# Substitutions in a minibinder against tRNA-specific adenosine deaminase

The binder covered a surface of tRNA-specific adenosine deaminase made up of the N-terminal tail, the helix that follows it, and a neighbouring loop and strand. The 92-residue minibinder met this surface mainly with its β-strands.

Target sequence: MNRISWDDLFMEMARLMARRSTCLRRQVGAVLVKDNRAVASGYNGPPSGMAHCADLGGCLREKLGVPSGERQELCRALHAEQNAILQLAITGLSGTGATLYVTHYPCFTCAKMLAQLGVRRIVYAEGYPDEFAARFLEETGVEICRYVSS

Starting binder sequence: MEVELLQEDEEREQAAARFTAPRGDTILLVLNGPPEELPSGRKRYNAFAVIPTDEGVEPYHFTVEARDLDDALDEVEEVLEELLEEFRRRNR

Folding the sequences together gives this model.
Amino acid sequence: MNRISWDDLFMEMARLMARRSTCLRRQVGAVLVKDNRAVASGYNGPPSGMAHCADLGGCLREKLGVPSGERQELCRALHAEQNAILQLAITGLSGTGATLYVTHYPCFTCAKMLAQLGVRRIVYAEGYPDEFAARFLEETGVEICRYVSS
Amino acid sequence: MEVELLQEDEEREQAAARFTAPRGDTILLVLNGPPEELPSGRKRYNAFAVIPTDEGVEPYHFTVEARDLDDALDEVEEVLEELLEEFRRRNR
């Protein structure tokens, strides 16, 4: 007798990926699934081999006195979604038709990338819809829904 | 290892399981169905696992050859045992 759904499984995998993140603000994990195959995964963090914020003594934006919500390009970390997408490029796999399981609602930038990749469905566990991302995903026909455990 | 079957789709020959090592390490794994039929009559199953390491958690993709889904889970367990031993040796 089954104890969990496929959505439960892949969301749990995304949450495990999030545990790898060393970001001091938010740990995000993601898994891309196509035809019930997990084809890519990621968590938010700097590119491989680079120092993490904790190793540098804190968040760079806070050290520079940048106001909250500004100059996000100064963060060295890639988003979990971005790293998962890049893994497809590194391995030579297609994400077309995939479902993304992600621990937090994607930002507008990630939503655009996911739509361009051909993702059909996004399942997120936490966070609130970004207004621009939500409108954009509706326009493109990409399904997005909040994870509900079974 | 102890094996807990979390999900199974017999028609697609797909399964998900949690493997727990004696030291308490847990591995979440899916056998991505359907398998590839081989000339020998055996099947090639694709697996994706999220494995704990001293550095955190690592995703691994690999294949096993087996006669059916139950046999595939046994083959997977052997691979996971070897992977865990390898990680322990490198991180001593």

All structures and binding changes described here were predicted by computation, and none was observed in an experiment. Each mutant was built on the current lead, meaning the best design up to that point, and compared with it.

## L29I and F48V

With L29I and F48V introduced, the binder's predicted affinity for the target fell sharply. Binder F48 had rested against target M13 and A38, while binder L29 only grazed target M13. The mutant could not be placed reliably on the target. Valine probably could not fill the space left by the aromatic ring, although the two substitutions were not tested separately. The starting design remained the current lead.

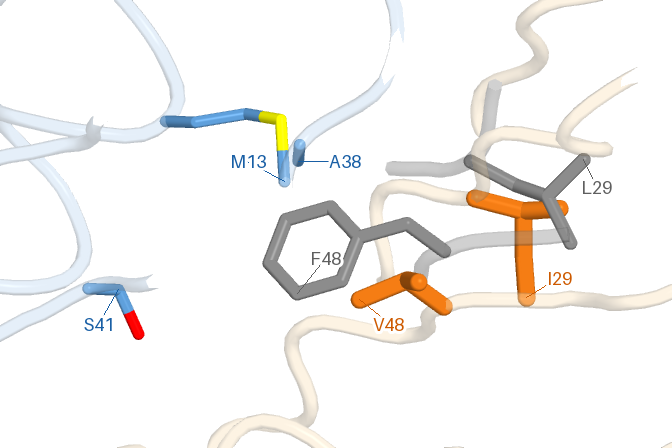
Binder F48V and L29I near target M13, A38 and S41, with old side chains in gray, new ones in orange and target residues in blue. The close-ups each come from a single predicted structure, whose polar contacts are dashed; the discussion ignores those that don't recur across predictions.

## V30R and P59R

The V30R/P59R mutant's affinity was estimated to be far lower than that of the current lead. Binder V30 had sat among target W6, L9 and M13, and binder P59 against target M17. No dependable binding arrangement emerged. Both substitutions put long, charged side chains against the nonpolar face of the helix, where shedding their water would likely be costly. Neither was kept.

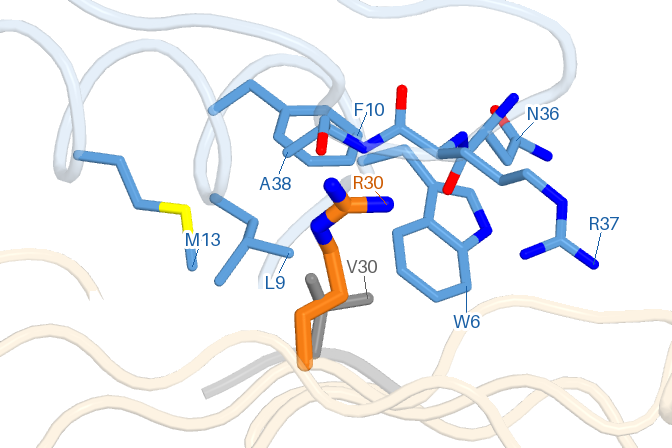
Binder V30R, laid onto the earlier design's pose, near target W6, L9, F10 and M13.

## L6E, E55Y and P59K

Following L6E, E55Y and P59K, the modelled complex was much less stable. Binder L6 had lain against target I4 and shared a backbone hydrogen bond with it. Binder E55, in a loop, had only brushed target R20, and binder P59 had covered target M17. The mutant's position was uncertain, but putting charges at two nonpolar contacts was a plausible cause of the loss. All three were discarded.

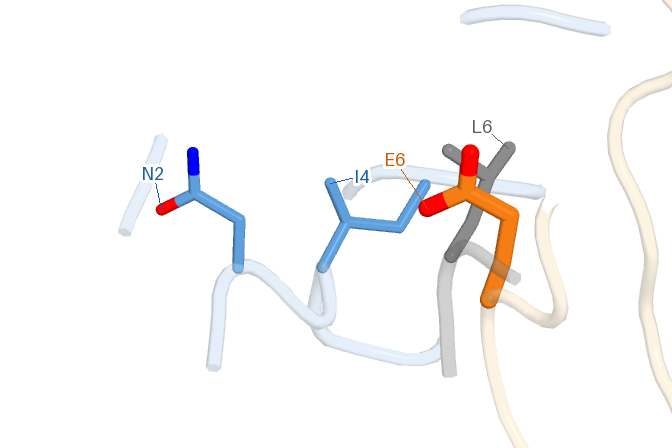
Binder L6E beside target N2 and I4.

## E8H and Q14W

When E8H and Q14W were introduced into the current lead, predicted binding was greatly weakened. Binder E8 had made no lasting contact, whereas binder Q14, on the second strand, had touched target W6 and hydrogen-bonded to the backbone of target N36. Tryptophan may have been too bulky to take over that role, though there was no trustworthy structure to check this against. The pair was dropped.

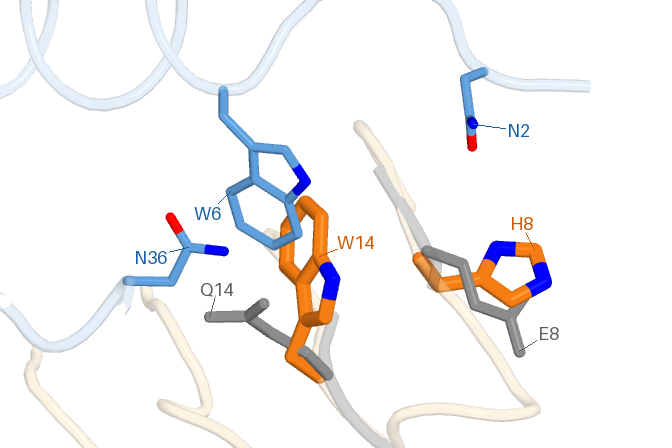
Binder Q14W and E8H, laid onto the earlier design's pose, with target N2, W6 and N36.

## Q7H

The model suggested that Q7H had little effect on recognition of the target. Like glutamine, histidine at this first-strand position touched target W6 and hydrogen-bonded to the backbone of target I4. It added hydrogen bonds to target N2 and W6, while binder Q14 lost its bond to the backbone of target N36. The gains and the loss may have cancelled, and the current lead kept Q7.

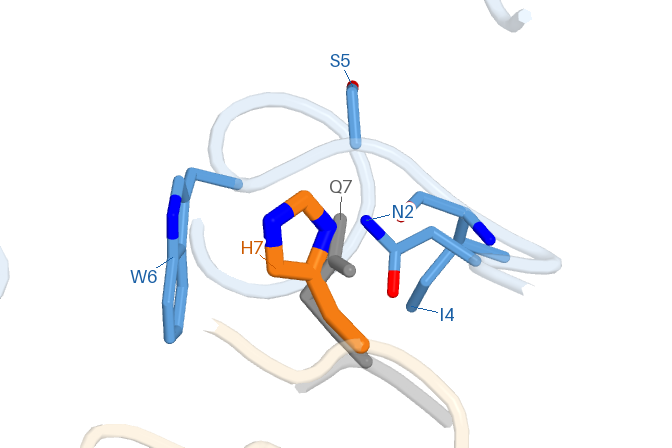
Binder Q7H among target N2, I4, S5 and W6.

## N46Q

When N46Q was introduced, the computed complex was about as tight as before. Binder N46, on the fifth strand, had only skimmed target R37, and the longer glutamine found no consistent partner. Exchanging one amide for another at so marginal a contact apparently mattered little, and the substitution was not adopted.

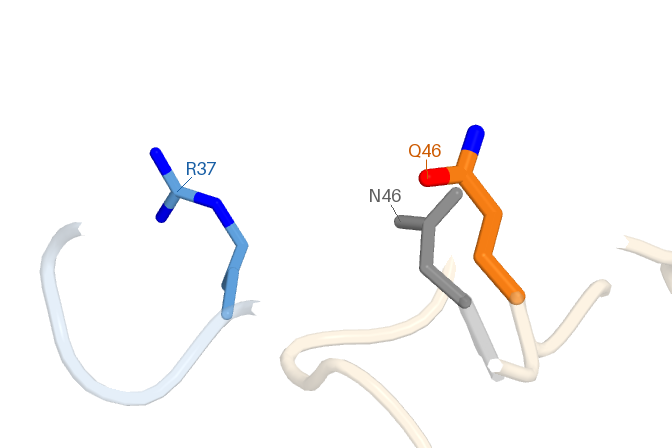
Binder N46Q near target R37.

## Q14F and A16I

With Q14F and A16I introduced, predicted affinity dropped steeply. Binder A16 had fitted against target W6 and L9, with binder Q14 also touching that tryptophan. Phenylalanine could not supply glutamine's hydrogen bond to the backbone of target N36, and two larger side chains may have crowded the start of the helix. The mutant gave no convincing complex, so the starting design stayed in place.

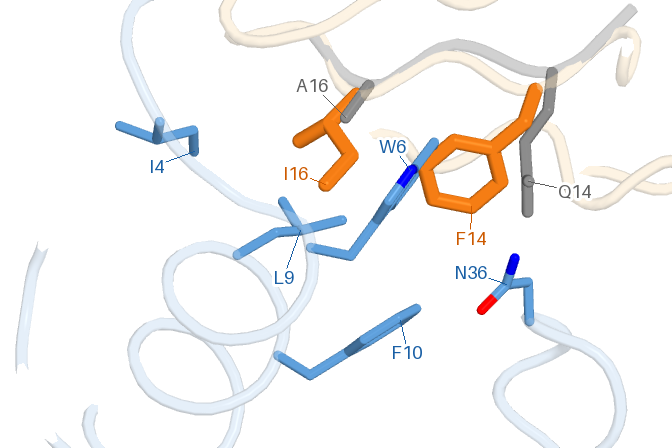
Binder Q14F and A16I, laid onto the earlier design's pose, with target W6, L9, F10 and N36.

## Q7L and E8V

The Q7L/E8V mutant's affinity was estimated to be higher than that of the current lead. Binder L7 gave up glutamine's hydrogen bond but nestled against target N2, I4, S5, W6 and L9. Binder V8 made a backbone hydrogen bond to target N2, where glutamate had had no steady partner, and binder A16 lost contact with target W6. Either broader nonpolar packing or valine's preference for strands could have helped. This mutant became the current lead.

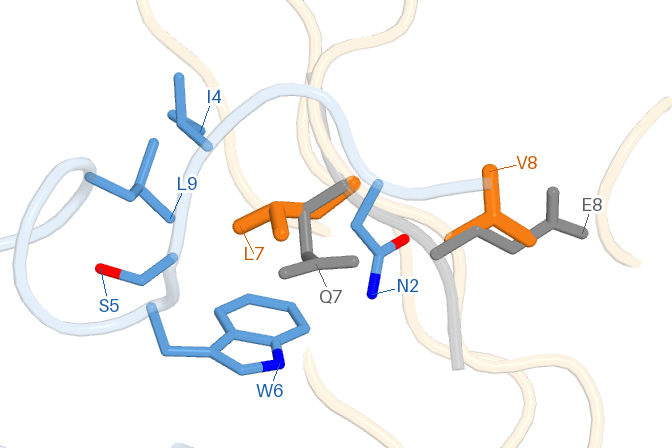
Binder Q7L and E8V against target N2, I4, S5, W6 and L9.

## L7M, V30F and V50R

Following L7M, V30F and V50R, the complex was predicted to be far less stable. Binder L7 had covered the junction of the target's tail and helix, binder V30 had met target W6, L9 and M13, and binder V50 had met target M13 and L16. The new contacts could not be resolved. Crowding at position 30 and a buried charge at position 50 were both reasonable suspects. None of the three was retained.

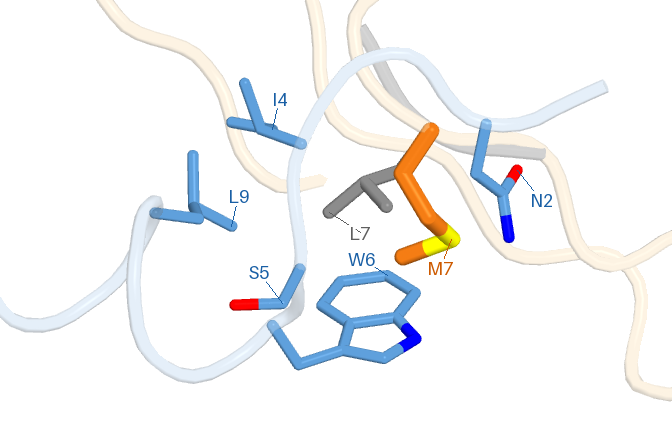
Binder L7M, laid onto the earlier design's pose, with target N2, I4, S5, W6 and L9.

## N32G

When N32G was introduced into the current lead, predicted binding was greatly improved. Binder N32, in a loop, had leaned on target R37, whereas glycine only lightly touched target D35, N36 and R37. The new contacts appeared elsewhere. Binder Q14 exchanged its hydrogen bond to the backbone of target N36 for bonds to that residue's side chain and to the backbone of target D35, and binder V30 reached target F10.

Removing the side chain, or freeing the backbone, probably let the binder settle more closely against the target's loop. N32G was carried forward alongside Q7L and E8V.

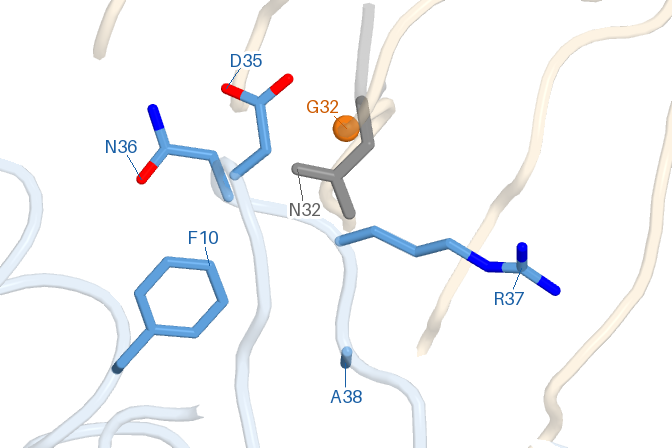
Binder N32G near target F10, D35, N36, R37 and A38.

## G32T

The model suggested that G32T severely hindered recognition of the target. Threonine pressed against target N36 and R37 more than glycine had, and binder P59 gained contact with target R20. However, binder G33 lost its backbone hydrogen bond with target D35, binder N46 its hydrogen bond to target R37, and binder F48 its contact with target V31. As with asparagine, a side chain here seemed to hold the surrounding surfaces apart. Glycine stayed.

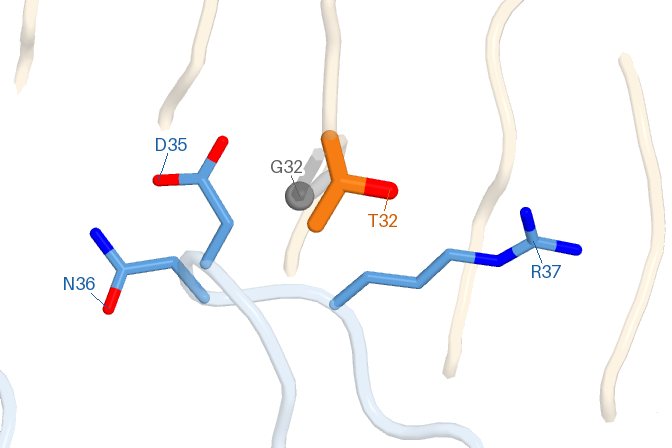
Binder G32T beside target D35, N36 and R37.

## L7H and N46H

When L7H and N46H were introduced, the predicted strength of the complex was essentially no different. Binder H7 lost leucine's packing against target I4 and L9 but hydrogen-bonded to target N2, W6 and the backbone of I4. Binder L6 also gained a backbone bond with target I4. Binder H46 still touched target R37, without asparagine's hydrogen bond. These exchanges may have roughly balanced, and the current lead was unchanged.

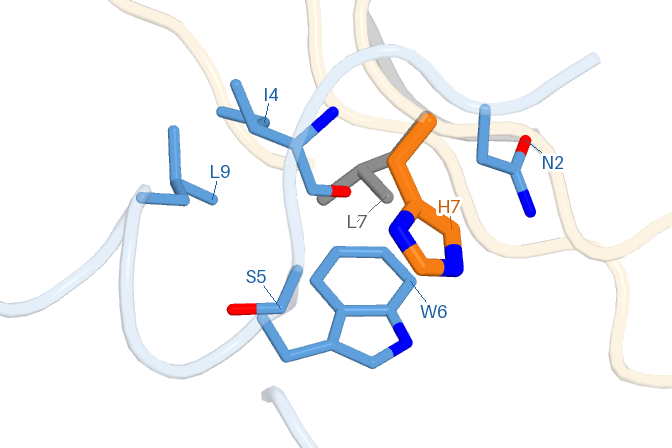
Binder L7H among target N2, I4, S5, W6 and L9.

## L7F

With L7F introduced, computed affinity fell by a wide margin. Phenylalanine kept contact with target I4 and W6 but lost target N2, S5 and L9. Its rigid ring probably fitted this corner poorly and, unlike the smaller histidine ring, offered no hydrogen bonds in return. Leucine was retained.

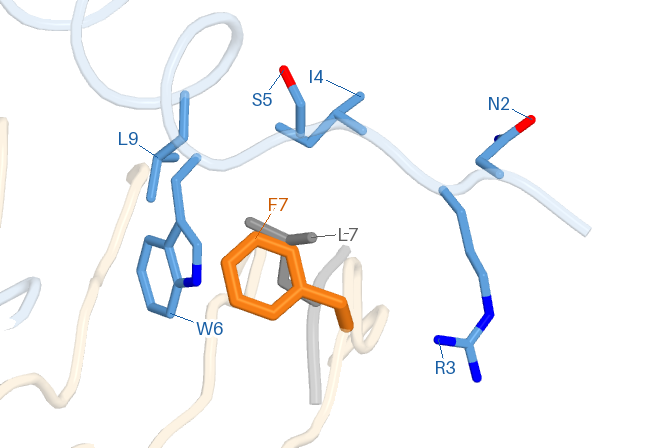
Binder L7F near target N2, I4, S5, W6 and L9.

## N46H, P52V and H61Y

The N46H/P52V/H61Y mutant's affinity was estimated to exceed that of the current lead. Binder V52 reached target L16, where proline had made no stable contact. On the sixth strand, binder Y61 kept histidine's contact with target A40 and hydrogen bonds to target S41 and Q87. It let go of target A38, but added packing against target Q87 and a bond to the backbone of target S41. Binder H46 touched target R37 without the earlier hydrogen bond.

Elsewhere, binder E4, V57 and P59 gained contacts with target R3, R19 and R20, respectively, while binder F48 lost target V31 and S41. Better coverage of the helix and strand was a plausible explanation, but no single substitution could be credited. All three entered the current lead.

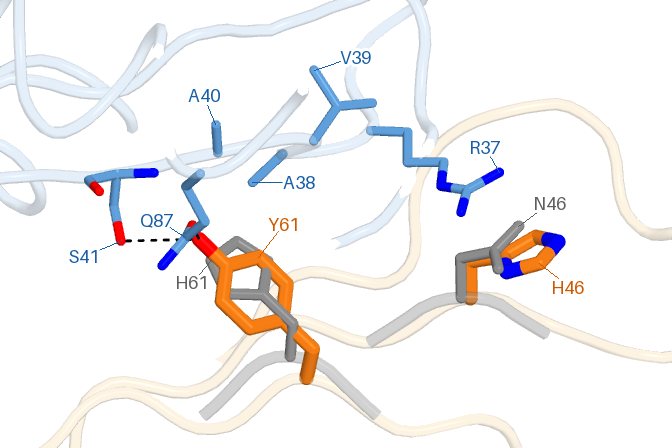
Binder H61Y and N46H with target R37, A38, A40, S41 and Q87.

## V57A

Following V57A, the modelled complex was about equally stable. Alanine lost valine's packing against target R19 and R20, but preserved the contact with target L16 and the backbone hydrogen bond to target R20. The extra methyl groups of valine therefore seemed to contribute little. The current lead kept V57.

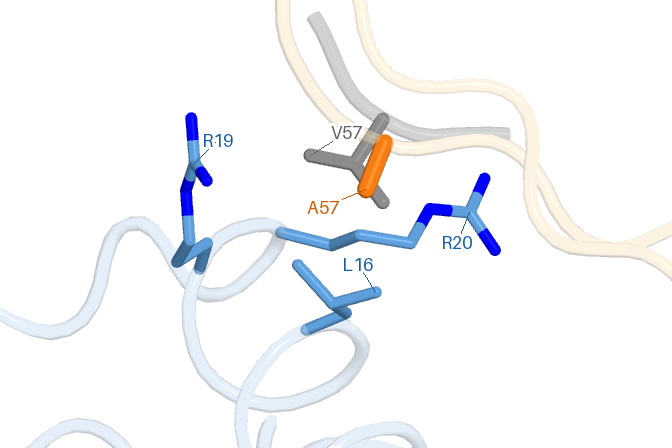
Binder V57A beside target L16, R19 and R20.

## L7E, G32I and F48Q

When L7E, G32I and F48Q were introduced, binding was predicted to be much weaker. The mutant had no reliable placement on the target. Glutamate put a charge where leucine had met target I4, W6 and L9, isoleucine added bulk opposite target D35 to R37, and glutamine replaced the ring against target M13 and A38. Any of these could have contributed, and none was kept.

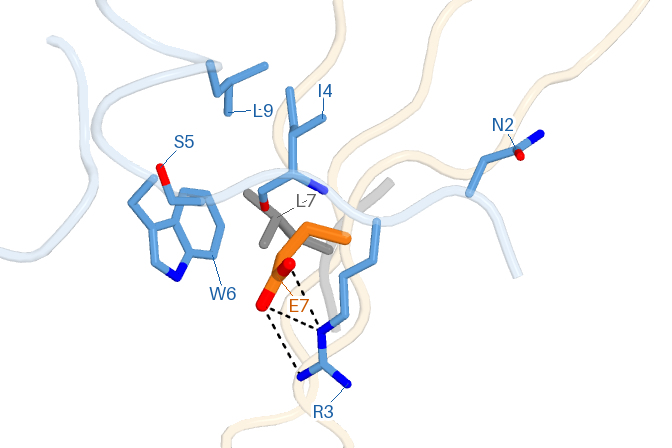
Binder L7E near target N2, I4, S5, W6 and L9.

## L7V

The model suggested that L7V left recognition of the target much as it was. Valine held on to target N2, I4 and W6 but no longer reached S5 or L9, while binder L6 gained a backbone hydrogen bond with target I4. That bond may have offset the smaller contact surface. The current lead kept L7.

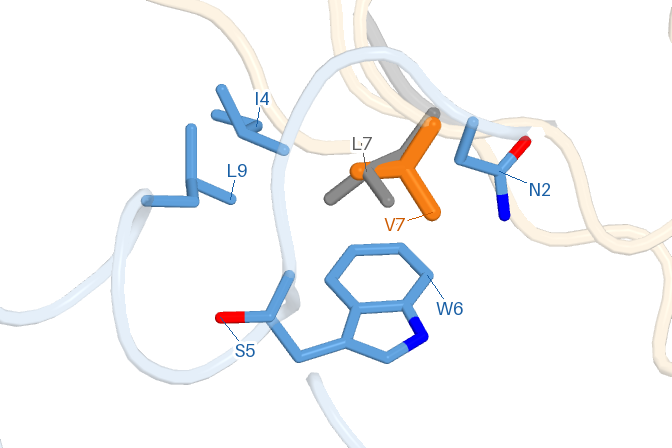
Binder L7V among target N2, I4, S5, W6 and L9.

## The final design

The best design overall carried Q7L, E8V, N32G, N46H, P52V and H61Y. It was predicted to bind far better than the starting design, and its interface was modelled with confidence.

Final binder sequence: MEVELLLVDEEREQAAARFTAPRGDTILLVLGGPPEELPSGRKRYHAFAVIVTDEGVEPYYFTVEARDLDDALDEVEEVLEELLEEFRRRNR

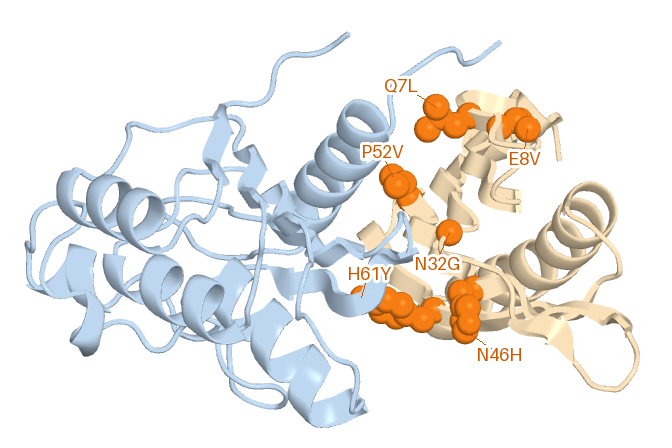
The whole final complex, with the target in pale blue, the binder in pale orange and the side chains that differ from the start as orange spheres.

## What the target wanted from a binder

The predictions favored a nonpolar sheet against the target's helix. Binder A16, L28, V30, F48, V50, V52 and P59 together covered target W6, L9, F10, M13, L16 and M17. Mutants that put charge on this face, enlarged binder A16 or V30, or removed the ring of binder F48 all fared much worse, though each carried several substitutions.

Against the target's tail, the predictions favored leucine or valine at binder position 7, with V8 beside it. Histidine was tolerated there, whereas phenylalanine was a residue to avoid. The clearest single preference was for glycine at binder position 32, opposite target D35 to R37, where asparagine and threonine both gave much weaker predicted binding despite making more direct contact.

Around the nonpolar centre, the favored design placed polar partners. Binder Q14 hydrogen-bonded to target D35 and N36, and binder Y61 to target S41 and Q87. Binder E4, R12 and E58 formed salt bridges with target R3, D35 and R20, respectively, although these positions were never varied. Binder positions 46 and 57 accepted modest changes, but both mutants with an aromatic residue at position 14 fared poorly, so the predictions favored keeping glutamine there.